# Editing a minibinder against a nuclear transport factor 2 family protein

The target is a nuclear transport factor 2 family protein from Actinomycetes.

Target sequence: MENLSVQDRLDIADVLARYCVALDSRDWNLLERVFTPDAVAAYGRVGDPRGLPAIVGVVRASLEPLDASQHFIGTSLVEPDGEGGARGRTYLIAQHVRNQTPGGDQYVIAGTYVDRFVRTPGGWRISERRLVHTWTRGNPAVLS

Starting binder: MTFEKDANGYYRMTREDDDAYIDAFLAAKKAGDLAEQAEVYAEFDHFASRSRGGQKRLNRMAEYFGV

Modelled complex:
Amino acid sequence: MENLSVQDRLDIADVLARYCVALDSRDWNLLERVFTPDAVAAYGRVGDPRGLPAIVGVVRASLEPLDASQHFIGTSLVEPDGEGGARGRTYLIAQHVRNQTPGGDQYVIAGTYVDRFVRTPGGWRISERRLVHTWTRGNPAVLS
Amino acid sequence: MTFEKDANGYYRMTREDDDAYIDAFLAAKKAGDLAEQAEVYAEFDHFASRSRGGQKRLNRMAEYFGV
């Protein structure tokens, strides 16, 4: 199938949103409906986890100490990959808050998720995710 | 620390200057010294933001964060 249906595009949009909700609500089990079991992620120098349990471990370690986080996604281009799946680029702006951090309690990371999507019996899933940084603002000690 | 400015008023920072700030930040992080992390970053941000290619300099440090 060369083209993505309207339903495919809506389902992929739900996968993208589900990641952000999972992270910001600390609903780690929800990531089972975002990634394939053997998915890989590239989070720069944070790490390159392989497999869903490793991805959950990295994401959880990064966010659980925070008082709040909010991953906003918007601009998203998704297209067929020629192999029955899809690839996409989605802008994110992520706010991170950790009360009483010396130097300031907020750190914003803005970038792009570069993703590959595959069809599974349970629906669309991400098989590969890479975070590409565009700009930041605030105090990175918030995420220490 | 300070840097000289070029003809257009941008601070002259080298790759080695960037690396020194990143290394100092990471050393403070390893030591658990949040106040030192914040001081190192505030100084780096001040000069990098007022240099050519400043956002790219800050992004190299940002690679240690974000999911």

All structures and binding effects here are computed predictions, not measurements.

## Step 1: Y64R

Binder Y64, in helix 3, hydrogen-bonds to target R45 and lies against it. How is the Y64R variant predicted to bind compared with the parent, the best design so far?

Result: Much more weakly, so the starting design remains the parent. No reliable bound structure emerges. Arginine probably brings charge repulsion with R45 while removing a ring that suited it.

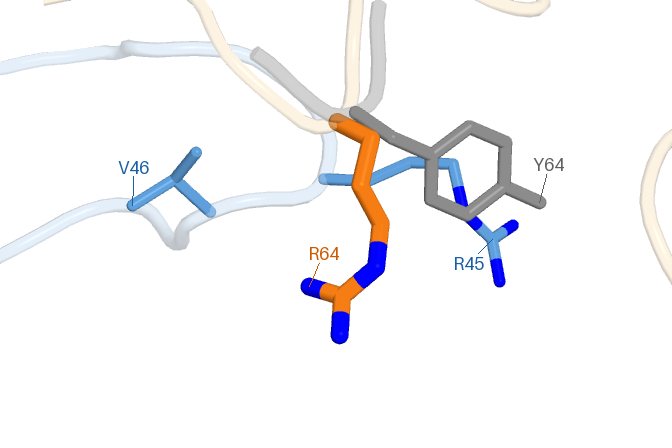
Y64R near target R45 and V46, with the old side chain gray, the new one orange and target residues blue. The close-ups each come from a single predicted structure, whose polar contacts are dashed; some don't hold up in repeat predictions, and the text doesn't count them.

## Step 2: E63Y

Binder E63, also in helix 3, touches target R45, and their backbones share a hydrogen bond. In which direction does E63Y push predicted binding?

Result: Sharply downward, and the edit is dropped. The variant cannot be placed dependably. Tyrosine could still make the backbone bond, so its bulk or the loss of negative charge near R45 is the likelier cause.

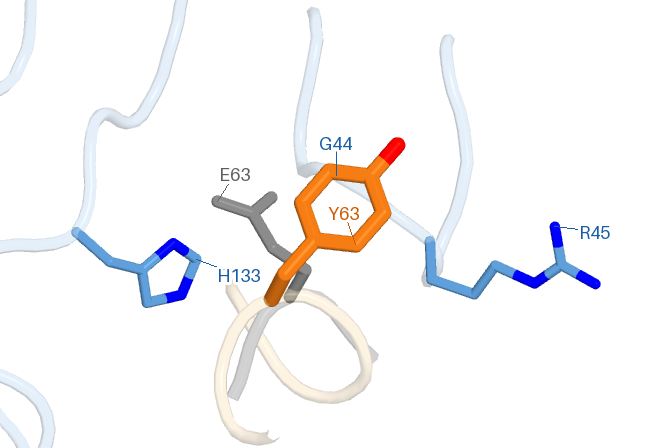
E63Y with target G44, R45 and H133.

## Step 3: L34F

Binder L34, in helix 2, rests against P102 in a target loop. Is the effect of L34F on predicted affinity positive, negative or null?

Result: Essentially null, so the parent stands. Phenylalanine keeps P102 and also reaches target R98, A141 and S144. The site appears to have room for a ring, but wider contact brings no clear benefit.

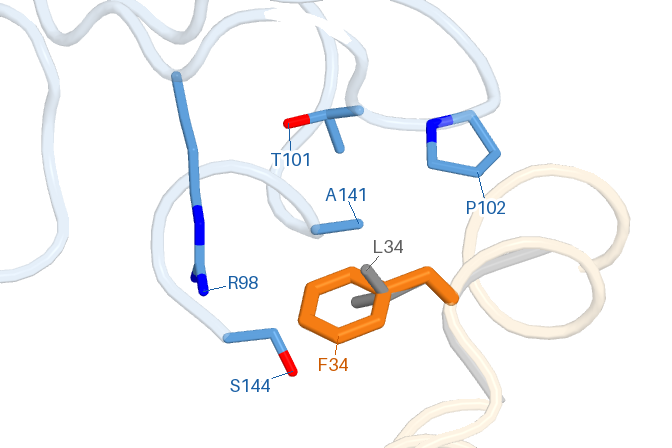
L34F with target R98, T101, P102, A141 and S144.

## Step 4: V67R

V67, the binder's last residue, nestles among target Y43, V59, S62 and L63, while its backbone hydrogen-bonds to Y19 and Y113. How does the V67R variant compare with the parent in modelled binding?

Result: It binds far more weakly and is set aside. Its position on the target is uncertain. A long, charged side chain probably fits poorly in this largely hydrophobic pocket.

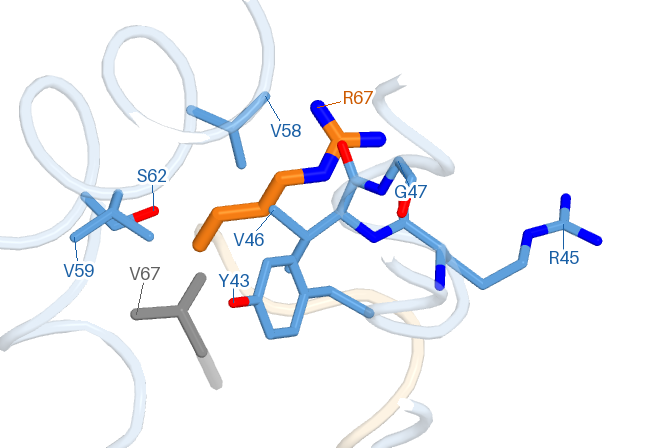
V67R, laid onto the earlier design's pose, with target Y43, R45, V46, G47, V58, V59 and S62.

## Step 5: K29S+F65G

Binder K29, in helix 1, touches target S144. F65, in the binder's closing loop, sits against target Y107, P140 and L143 and makes a backbone hydrogen bond to H133. Which way does K29S+F65G move predicted binding?

Result: Steeply downward, and neither edit is kept. No trustworthy complex is obtained. Removing the F65 ring plausibly empties a hydrophobic patch and loosens the tail, but K29S may also contribute.

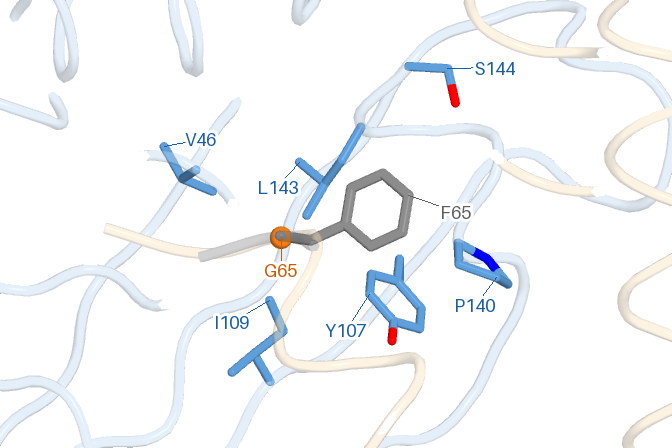
F65G with target V46, Y107, I109, P140, L143 and S144.

## Step 6: A31R

Binder A31, in helix 1, has no persistent contact with the target. Is the computed effect of A31R on affinity positive, negative or null?

Result: Positive, and this variant becomes the parent. R31 makes no lasting contact either, so the contacts do not explain the gain. An effect on the binder's own helix or charge is possible.

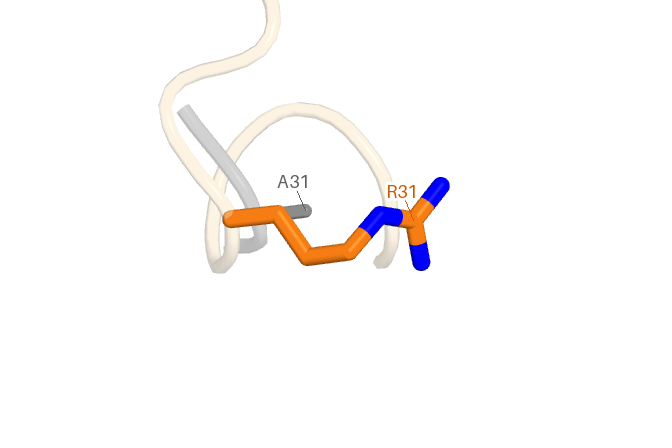
A31R, with no target residue close enough to be drawn.

## Step 7: A38R

Binder A38, in helix 2, only grazes target P102, G103, N139 and A141. How is the A38R variant expected to bind relative to the parent?

Result: Much more weakly, so A38 stays. The model finds no dependable binding arrangement. Alanine's light contacts may reflect a narrow gap between the helix and the target, too tight for arginine.

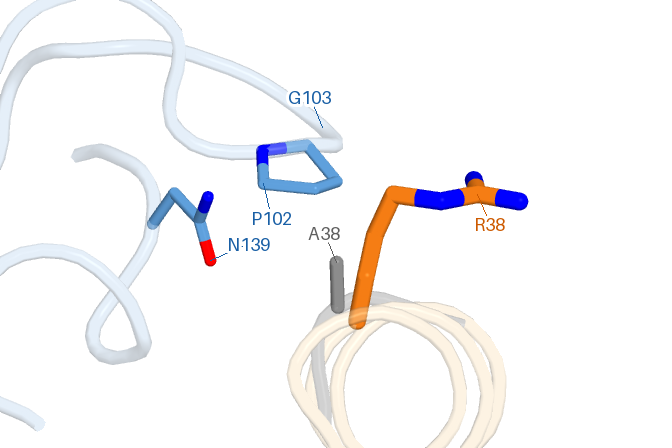
A38R with target P102, G103 and N139.

## Step 8: M61F

Binder M61, in helix 3, makes marginal contact with target P140. In which direction does M61F shift predicted binding?

Result: Upward, and the parent now carries A31R+M61F. F61 itself still only brushes P140. Elsewhere, binder N59 gains contact with target H133, while binder Q37 loses contact with A141. The more rigid ring may subtly reseat the helices, though this is an inference.

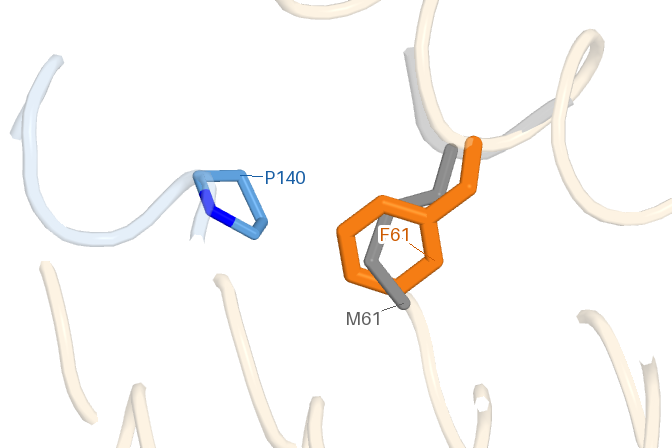
M61F with target P140.

## Step 9: Q55L

Binder Q55, in helix 3, lies against W135 on a target strand. Does Q55L have a positive, negative or null effect on predicted affinity?

Result: About null, and the edit is not adopted. Leucine touches W135 too. Both side chains can apparently cover part of the tryptophan, and making this one more hydrophobic offers no clear advantage.

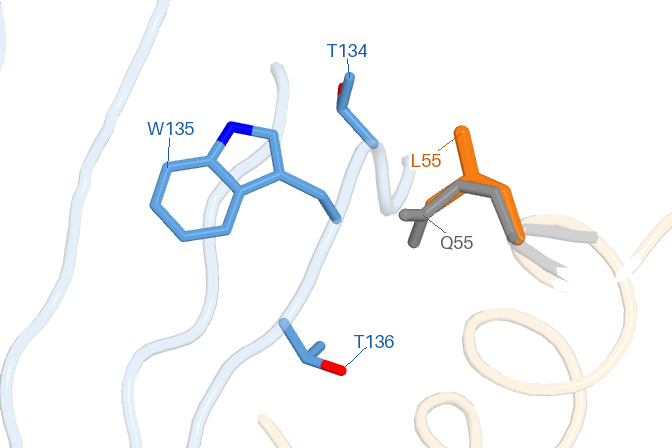
Q55L with target T134, W135 and T136.

## Step 10: G53E

Binder G53 sits in a loop and has no consistent target contact. How is the G53E variant predicted to bind compared with the parent?

Result: Much as the parent does, so the parent is unchanged. E53 also makes no regular contact, which suggests that this loop can accept a charged side chain without disturbing the interface.

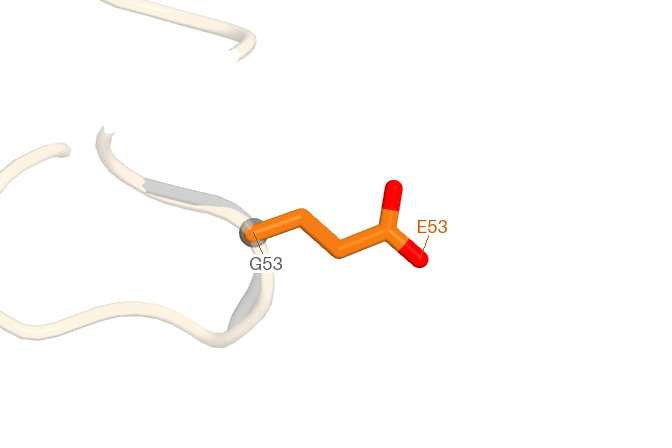
G53E, with no target residue near enough to show.

## Step 11: F65L+G66D

Binder F65 contacts target Y107, P140 and L143, with its backbone bonded to H133. Neighboring G66 skims target Y43, V46, I109, L131 and L143. Where does F65L+G66D push modelled binding?

Result: Far downward, and both edits are discarded. The bound structure is unreliable. Leucine may fill the ring's space poorly, and aspartate may force charge and bulk into hydrophobic surroundings. Their effects cannot be separated here.

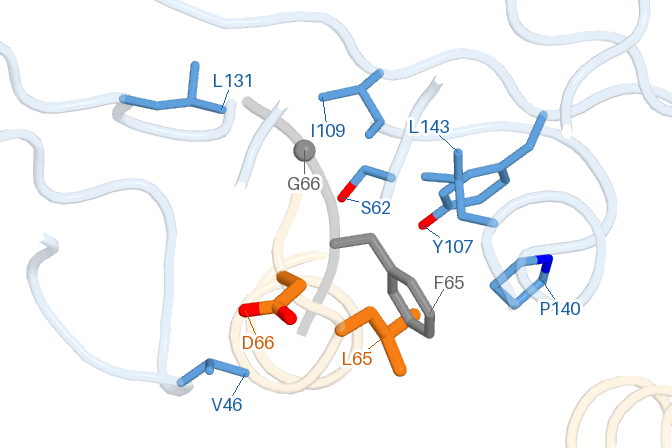
F65L+G66D with target V46, S62, Y107, I109, L131, P140 and L143.

## Step 12: L34F+V67F

Binder L34 touches target P102. In this parent, V67 contacts target Y43, V59, S62 and L63, and its backbone hydrogen-bonds to Y113. Is the predicted effect of L34F+V67F on affinity positive, negative or null?

Result: Strongly negative, so the parent stays. F34 adds target R98 and S144. F67 gains V58 and a backbone bond to Y19, but loses L63. Binder Q37 and F61 also settle against A141 and P140, respectively.

Because L34F alone was neutral in an earlier parent, V67F is the likelier cause. Together with V67R, this suggests a pocket that disfavors large side chains, even hydrophobic ones.

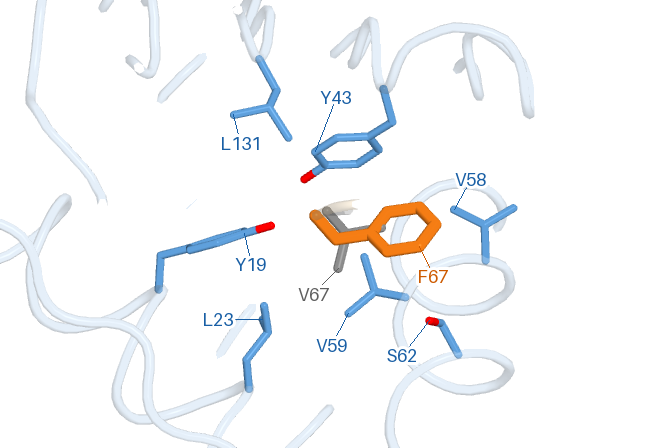
V67F with target Y19, L23, Y43, V58, V59, S62 and L131.

## Step 13: A35L+F65V

Binder A35, in helix 2, rests against target P102. F65 meets target Y107, P140 and L143 and bonds to H133 through its backbone. How does the A35L+F65V variant compare with the parent in computed binding?

Result: It binds far more weakly and is not carried forward. No convincing placement is found. Leucine may crowd P102, and valine may be too short to replace the ring. Every F65 replacement has fared badly, but always alongside another edit.

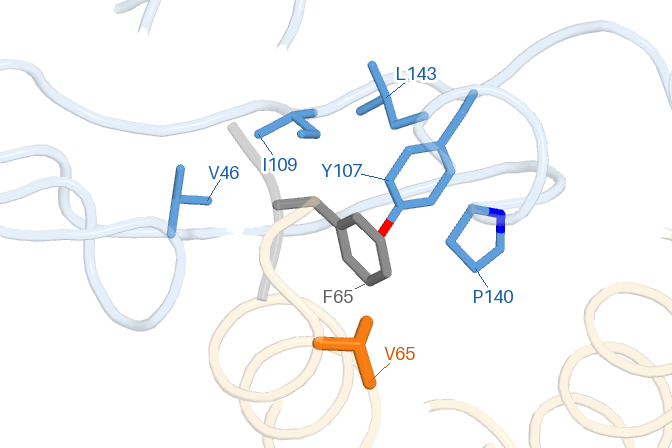
F65V, laid onto the earlier design's pose, with target V46, Y107, I109, P140 and L143.

## Step 14: Q37A+G53E

Binder Q37, in helix 2, hydrogen-bonds to target S144, while G53 has no sustained target contact. In which direction does Q37A+G53E push predicted binding?

Result: Upward, and both edits join the parent. A37 gives up the hydrogen bond and only grazes A141, and E53 makes no lasting contact. However, binder F25 now reaches A141, and K29 hydrogen-bonds to the backbone of target L143 and S144.

G53E alone was neutral in the same parent, which points to Q37A, although the two could act together. The smaller side chain may let helix 1 engage the target's tail more closely.

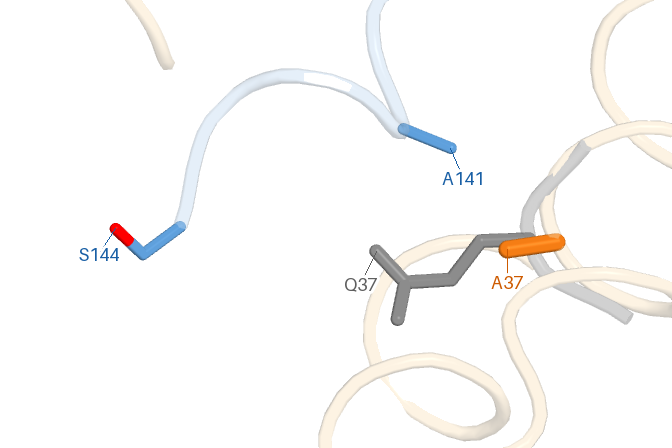
Q37A with target A141 and S144.

## Step 15: F25D

Binder F25, in helix 1, covers target P140 and A141. Is the expected effect of F25D on affinity positive, negative or null?

Result: Heavily negative, so F25 is retained. The variant has no well-defined place on the target. Short, charged aspartate is probably a poor partner for these nonpolar residues, and losing the ring may also unsettle the binder's fold.

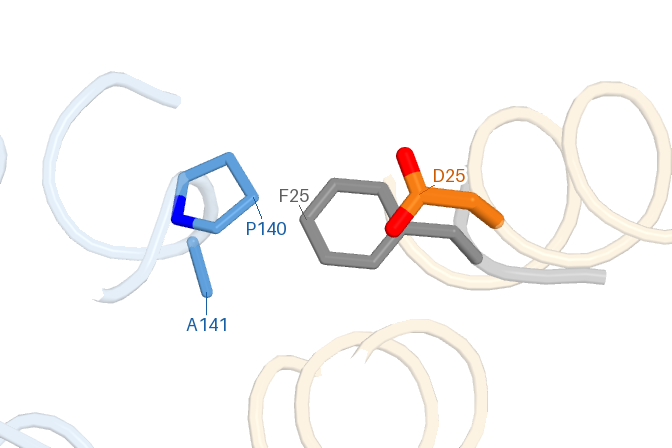
F25D with target P140 and A141.

## Step 16: K29L

Binder K29 touches target S144 and hydrogen-bonds to the backbone of L143 and S144. How is the K29L variant predicted to bind compared with the parent?

Result: Much more weakly, and the parent is kept. L29 still touches S144, but its side chain cannot form hydrogen bonds. Binder Y64 also loses its bond to target R45. Lysine's charged tip seems to matter more than simple contact here.

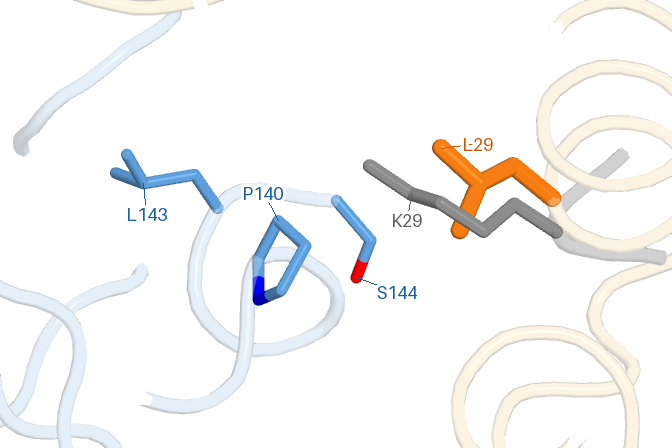
K29L with target P140, L143 and S144.

## What this target wants from a binder

The best design carries A31R+Q37A+G53E+M61F. It is predicted to bind far better than the starting design, with a confidently modelled interface in which F61 now sits against target P140.

Final binder: MTFEKDANGYYRMTREDDDAYIDAFLAAKKRGDLAEAAEVYAEFDHFASRSREGQKRLNRFAEYFGV

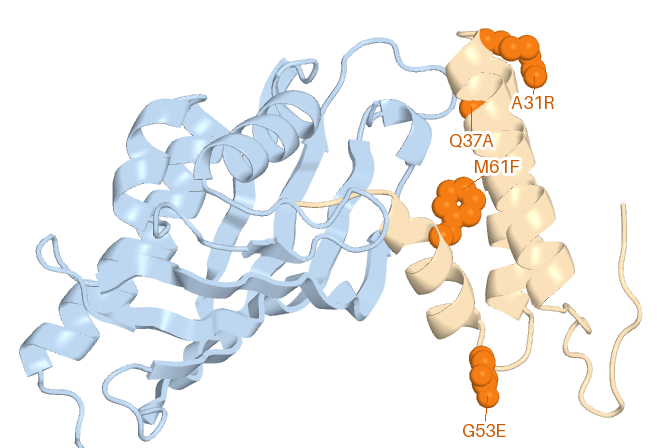
The whole final complex, with the target pale blue, the binder pale orange and side chains that differ from the start as orange spheres.

The predictions favor a binder whose tail fits the target's hydrophobic surfaces closely. That means a compact valine at position 67, among target Y43, V59, S62 and L63, and probably phenylalanine at 65 and glycine at 66, though those two were never edited alone. Just before the tail, binder E63 and Y64 suit target R45, while N59 and A62 hold the strand at H133 and T134.

Around target P140, the models favor aromatic rings at binder positions 25 and 61, alongside the untested Y41. Lysine at 29 supplies hydrogen bonds to the target's tail, and alanine appears to suit 37 and 38. Arginine at 31 helps for reasons the contacts do not reveal, while 34, 53 and 55 each tolerate the alternative tried.

The predictions argue against bulk at binder positions 38 and 67, positive charge at 64, tyrosine at 63, an acid at 25 and a nonpolar replacement at 29. Extra contacts alone do not ensure better predicted binding, and a smaller side chain may help its neighbors engage the target.